Editing a minibinder against a Rhodococcus MPT63-like protein

The target was an MPT63-like domain-containing protein from Rhodococcus, possibly just one domain of it: MKRTLIPTVLVALALTAACTSTSTPETATLGGGDSPATSAPAEGGSSGGSDAPAAAGSALTIDSNGATREVTIEGYGPATPAQYGLPATGELVQVTVTIRGIEGTTQLNPLYFTARAEDGTSYQAALGAIDGQLDVGTVPAGDVIRGAVAFDVTGAPVQSIRYTDELGGQLGTWNVQ

The starting binder was a 63-residue miniprotein: SKRYRARIEYPDENIVNVYAYPEDGSAPPKGIRLDVKGMSEEEVRVMILRAILYLIASIRRQQ

The predicted pose of the binder on its target:
């Protein structure tokens, strides 16, 4: 007779008894393996041999993870908080991201975008902080997706936005101005 | 107003998978993988709650 379960509107539960049969999330390779690692450790350029961030609003063509896409980051500025989001601690800002699929299927995730301050501080995407934030999903070849990514700036002001793959590999960087 | 559930998985000590879905089955679950390495327990809880709200909003936009 103690079976009345249920409270909750928004619940975070730790599942200890996971059934585990059919898992297929693409888990990353284990061990932080930058696998081919035959990249030249001596020079280190980012994607083409330029470390300078792209100008705001410029498009970068990126070929990675079996897909080619064109990515544009623009519109840096203050953001309006979501109706039902958690309050920001610092200044809530956003950028607009446009991804055009060219070949293959591009993975889409707001967590692939990180804001960076000149002093080296990084800000992760503030999920749920704004309405209309970029969805998790995919961009097939020939399709275009556009959405915002927000950041809660609690320290030094943002200078650039970094775009990475799922393993943290840097794919591109844009100045915000 | 529709009710939602969340499911949280801890595949290892640095990764949290968060899923949200409507109780009535009107849409499939949506999920996101969080890297929580180096975060305090309080920071992880906030990040999980943000993820849940984000996923619910995403599901509502696609309905």

The site consisted mostly of target loops, with P110 and L111 contributed by a helical segment and D152 by a strand. From the binder's third strand, I32 lay against target L111, L127 and V136. Along the binder's helix, L49 and L53 met target L86, R50 formed a salt bridge with target D152, and S58, R61 and Q62 made polar contacts with target D135. Binder Y54 rested on target P110, L127, Q133 and V136 and hydrogen-bonded to the backbone of L134 and V136.

All structures and changes in binding described here were computed, not measured. Each candidate was made by editing the incumbent, the best binder up to that point, and was compared with it.

The first candidate, L34M, was a better predicted binder and became the incumbent. On the third strand, leucine had only grazed target L111 and L127, whereas methionine settled against L111. The pose moved, adding contacts from binder I32 to target N109 and P110 and a backbone hydrogen bond from binder R33 to N109. The longer, more flexible side chain may have let the whole strand seat better.

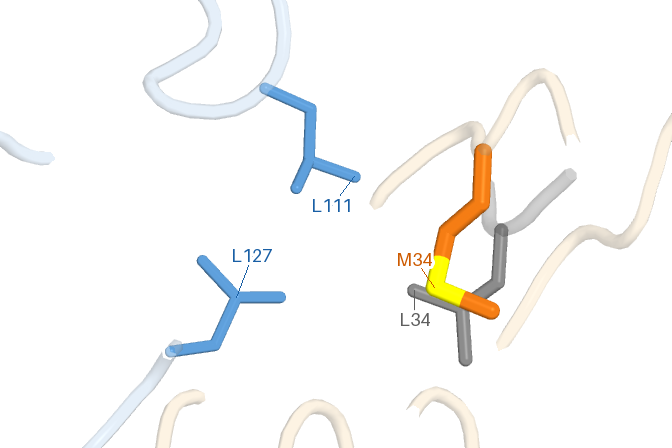
L34M beside target L111 and L127, with the old side chain in gray, the new one in orange and target residues in blue. Only one of the repeated predictions is pictured each time, with dashes for its possible hydrogen bonds; the text goes by what most predictions agree on, which may be fewer bonds.

With R5K/R50Y, predicted affinity fell sharply. Position 5 had no stable contact either way. On the helix, tyrosine 50 kept arginine's contact with target L86 but lost both L127 and the salt bridge to D152. A neutral ring cannot replace that charge pairing, which makes R50Y the likelier cause.

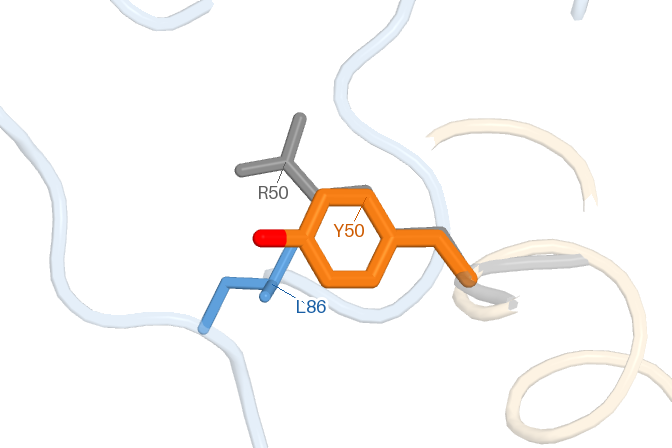
R50Y near target L86, with the old binder overlaid on the new pose.

R33E/D35F was predicted to strengthen binding and was carried forward. Position 33 kept its hydrogen bond to target N109, which ran through the binder's backbone and so survived the charge reversal. Aspartate 35 had brushed target E166, an acid beside an acid, while phenylalanine packed against L167 and G168. Trading possible repulsion for nonpolar contact plausibly helped, although binder R3 and Y4 also picked up target residues 13 to 15 in the shifted pose.

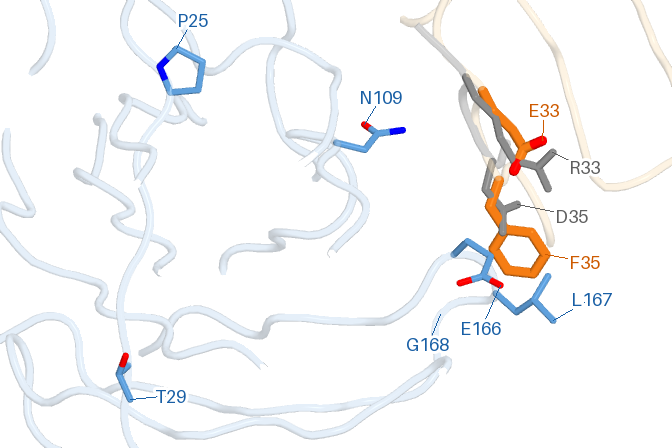
R33E/D35F with target N109, E166, L167 and G168.

R7S/G31L/Y54K was a far poorer predicted binder, and its pose could not be placed reliably. Binder R7 had touched target T8 and L10, and G31 had skimmed V136. Lysine 54 would bring a charge to the largely nonpolar patch the tyrosine had covered, and leucine 31 might crowd the strand, but the effects could not be separated.

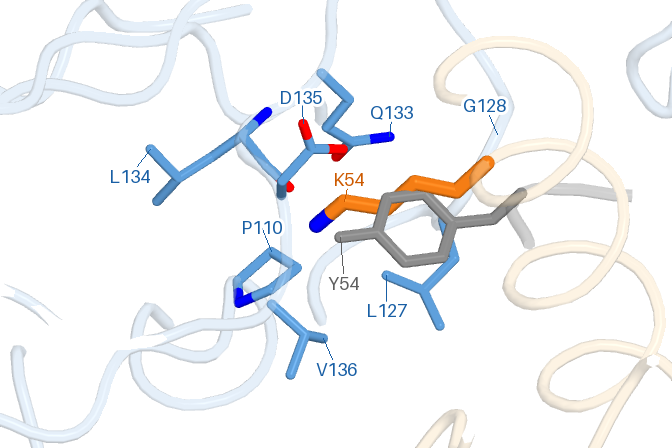
Y54K overlaid on the earlier pose, near target P110, L127 and V136.

L49N/R60L was inferior by the score. Both helix positions lost their partners: target L86 for position 49, and L15 and A17 for position 60. Binder R3 and Y4 also let go of the target, though F35 gained E166. A polar asparagine is probably a poor substitute for leucine against a nonpolar side chain.

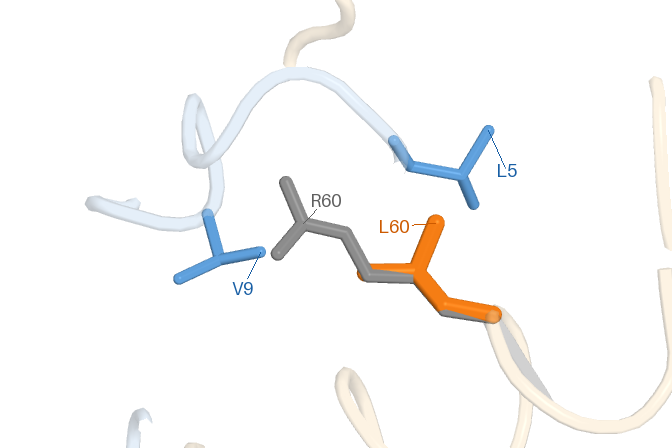
R60L near target L5 and V9, with the old binder overlaid on the new pose.

I52F/Y54Q was predicted to diminish binding greatly and gave no dependable pose. Binder I52 had scarcely reached target L13, so a bulky ring there might have disturbed the binder's own packing. Glutamine 54 could still offer hydrogen bonds but not tyrosine's broad face, and this was the second large loss involving removal of that ring.

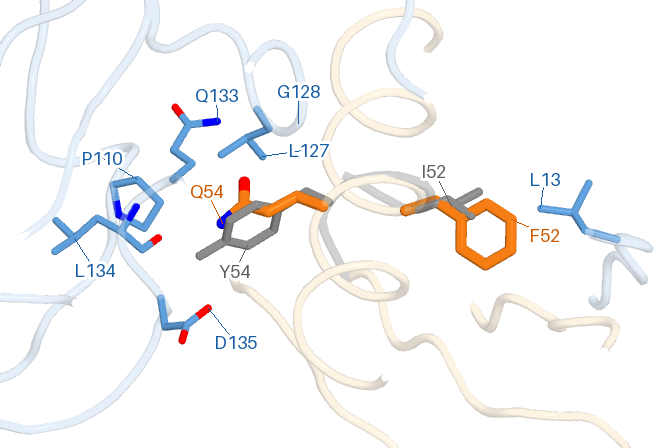
I52F/Y54Q overlaid on the earlier pose, near target L13, P110, L127 and L134.

E9D/R60V left predicted affinity about the same, and the incumbent stayed. Position 9 lost target I6, position 60 lost L15 and A17, and binder R3 lost A14. These contacts near the target's N terminus therefore seemed dispensable, which points toward L49N as the trouble in L49N/R60L.

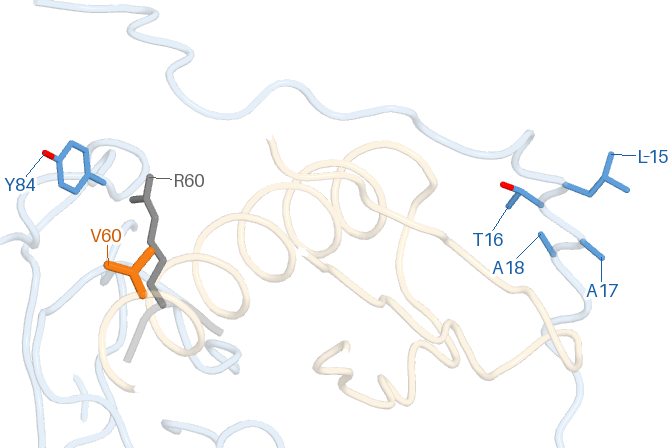
R60V beside target L15, T16, A17 and A18.

Predicted affinity rose with D12N/V46L/L53V, which became the incumbent. Neither loop position 12 nor helix position 46 held a stable target contact before or after. The smaller valine 53 still met target L86, and binder Y54 lost G128 as the pose adjusted. The contacts did not explain the gain, and no single edit could be credited.

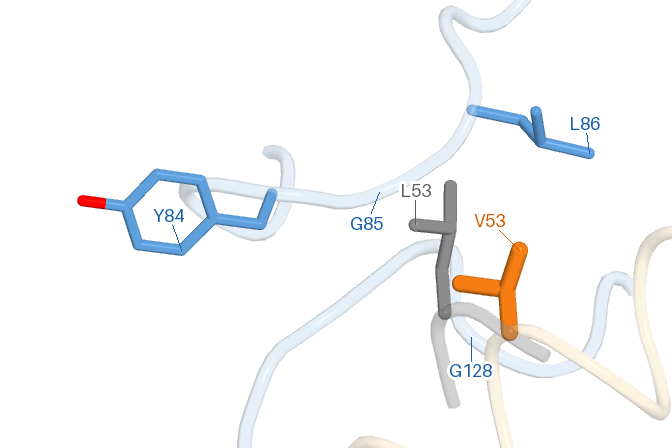
L53V with target Y84, G85, L86 and G128.

Y10R/N14Q/F35K was predicted to weaken binding. Loop positions 10 and 14 stayed clear of the target. Lysine 35 hydrogen-bonded to the backbone of target E166 but gave up phenylalanine's packing on L167 and G168, while binder V53 gained G128. Nonpolar coverage at position 35 appeared to be worth more than the new polar bond.

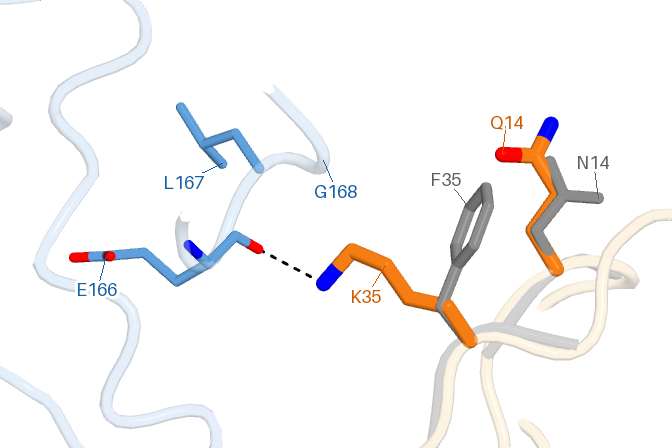
N14Q/F35K with target E166, L167 and G168, the old binder overlaid on the new pose.

Y10I/M47R/A51F was far inferior by the score, with no trustworthy pose. Binder Y10 had made no lasting contact, but on the helix M47 had lain against target L111 and Q124, and A51 had just reached L127. A charge at the first of these helix positions or a large ring at the second could have disrupted the fit.

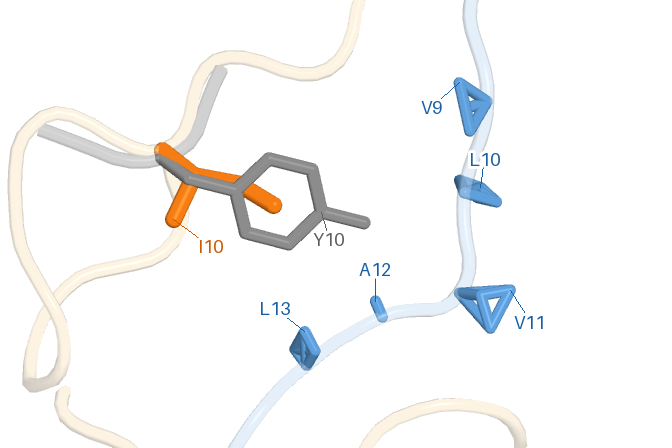
Y10I overlaid on the earlier pose, beside target residues V9 to L13.

I8A/M47S was a poorer predicted binder. Shortening position 8 on the first strand removed only a glancing contact with target T8. Serine 47 lost target L111 and Q124, and binder M39 came off Q124 as well. Methionine's nonpolar reach was probably what mattered, though I8 may also have supported the binder's fold.

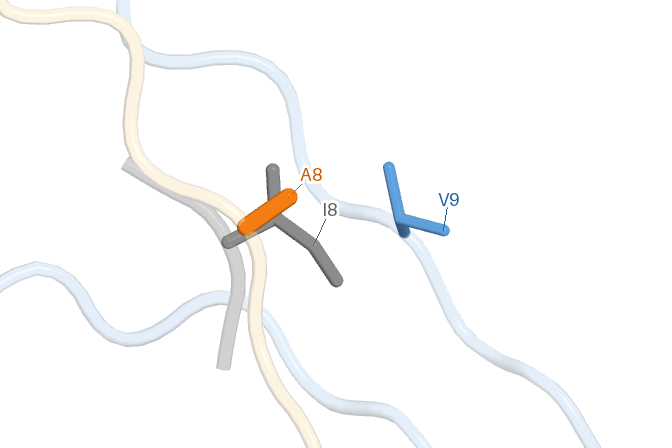
I8A near target V9, with the old binder overlaid on the new pose.

Predicted affinity dropped steeply with I32N/K37L. Loop position 37 touched nothing consistently. Asparagine 32 hydrogen-bonded to target N109 and kept V136 but lost P110 and L111. Binder Y54 shifted toward target D135, losing P110 and its bond to the L134 backbone. A polar group in this nonpolar cluster seemingly unsettled both strand and helix.

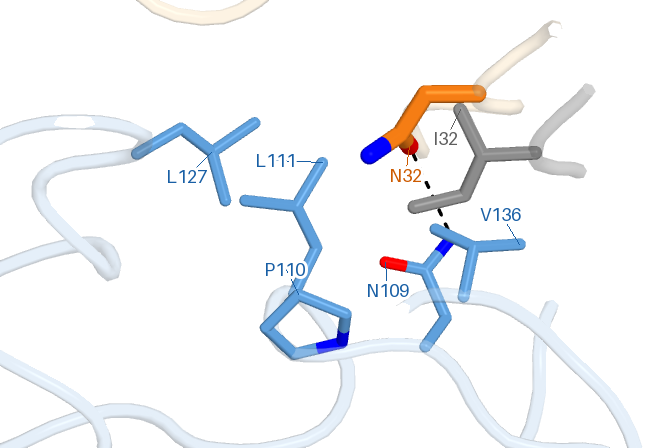
I32N among target N109, P110, L111, L127 and V136.

R7M/F35M/Y54M was predicted to weaken binding substantially. Position 7 was by now off the target, and methionine 35 only grazed target E166 and L167. Methionine 54 met target L127, G128 and Q133 but lost P110, V136 and the backbone hydrogen bonds, and binder I32 also lost P110. Being nonpolar was apparently not enough to replace one or both rings.

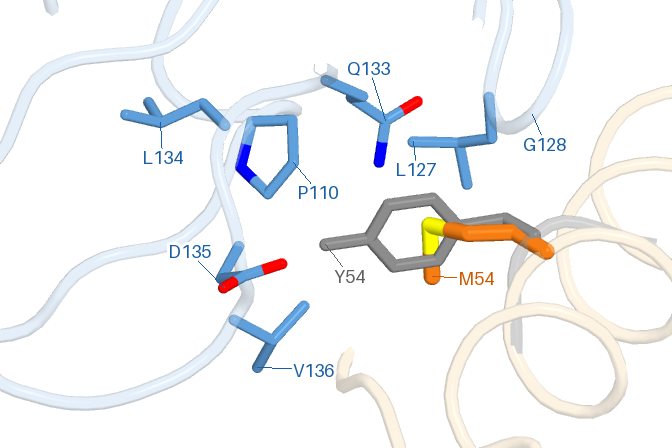
Y54M with target P110, L127, G128, Q133 and V136.

E43T made little difference to predicted binding and was not kept. The helix glutamate had been at the fringe of target Q124, and threonine made no stable contact, consistent with a peripheral position.

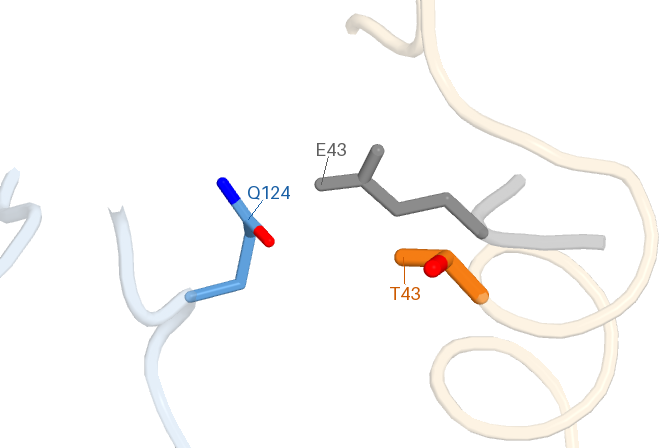
E43T beside target Q124.

I32M was inferior by the score. Methionine retained target P110, L111 and V136 and exchanged N109 for L127. Since this edit came alone and remained nonpolar, shape evidently mattered too: the branched, stiffer isoleucine may suit both the strand and its niche better.

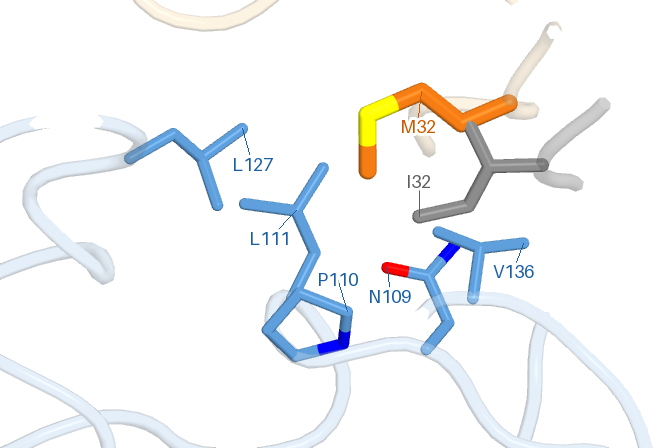
I32M among target N109, P110, L111, L127 and V136.

K37R/Y54F scored about level with the incumbent, which stayed. Position 37 remained out of contact. Phenylalanine 54 lacked the hydrogen bonds to the target backbone but kept P110, L127 and V136 and added Q133 and D135. Set against the lysine, glutamine and methionine variants, this suggested that the ring mattered more than the hydroxyl, although new polar contacts from binder K30 and S58 to target D135 may have compensated.

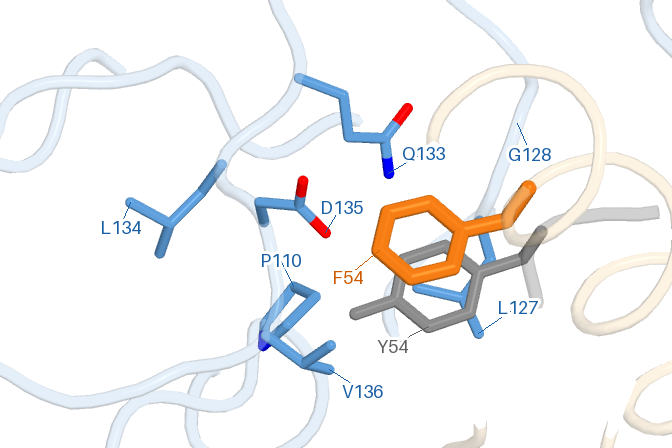
Y54F with target P110, L127, Q133, D135 and V136.

Predicted affinity was essentially unchanged by E23V, and it was dropped. Neither residue at this loop position engaged the target steadily. Binder Y54, I56 and S58 gained contacts with target L134, L15 and D135 respectively, to no evident benefit.

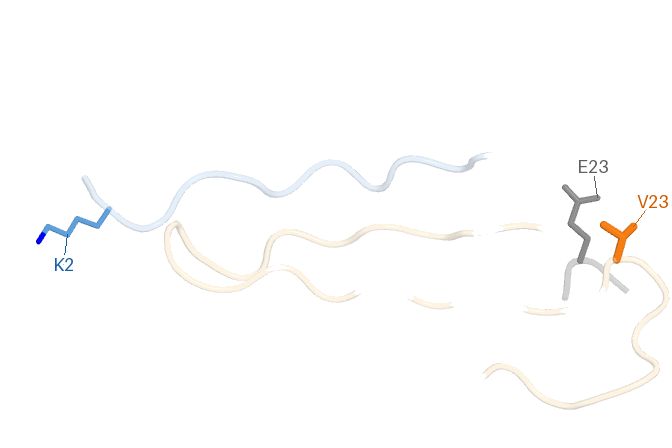
E23V near target K2.

E33P/S40G was neither a better nor a poorer predicted binder, so the incumbent remained. Loop position 40 made no contact. Proline 33 kept the backbone hydrogen bond to target N109; because proline has no amide hydrogen, that bond presumably used its carbonyl.

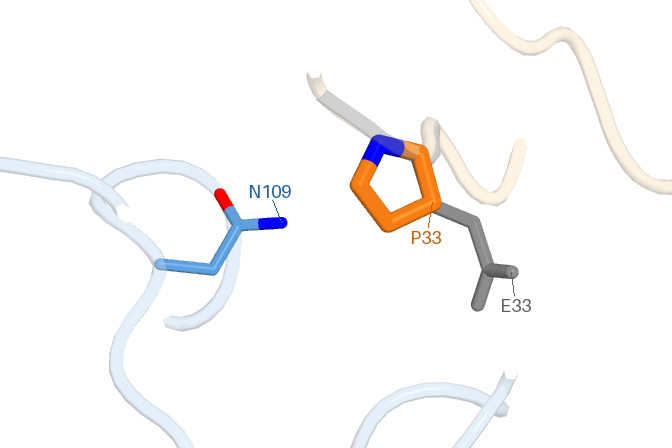
E33P beside target N109, with the old binder overlaid on the new pose.

The best design overall carried D12N/R33E/L34M/D35F/V46L/L53V. It was a far better predicted binder than the start, with a confidently modelled interface.

Its sequence was: SKRYRARIEYPNENIVNVYAYPEDGSAPPKGIEMFVKGMSEEEVRLMILRAIVYLIASIRRQQ

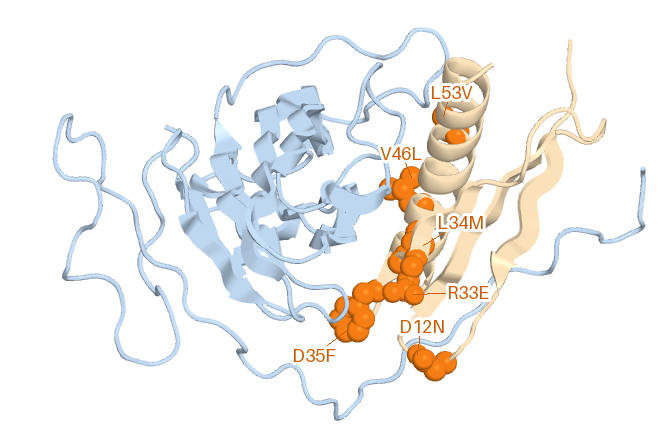
The final complex, with the target in pale blue, the binder in pale orange and side chains that differ from the start as orange spheres.

For this target, the predictions favored a strand and a helix jointly covering the nonpolar surface of target P110, L111, L127 and V136. On the binder's strand, that meant isoleucine at 32, a backbone hydrogen bond from 33 to target N109 with little demand on the side chain, methionine at 34 against L111, and phenylalanine at 35 over L167 and G168. On the helix, they favored an aromatic ring at 54, methionine at 47 against target L111 and Q124, and arginine at 50 paired with D152. Valine 53 sufficed against target L86, and binder R61 held a salt bridge to D135, though it was never edited.

The predictions argued against polar or charged replacements at binder positions 32, 35, 47, 49 and 54, and against losing the charge at 50, with the caution that these were all tried alongside other edits. Methionine was no general substitute for a branched or aromatic side chain, and contacts with the target's N-terminal stretch appeared to count for little.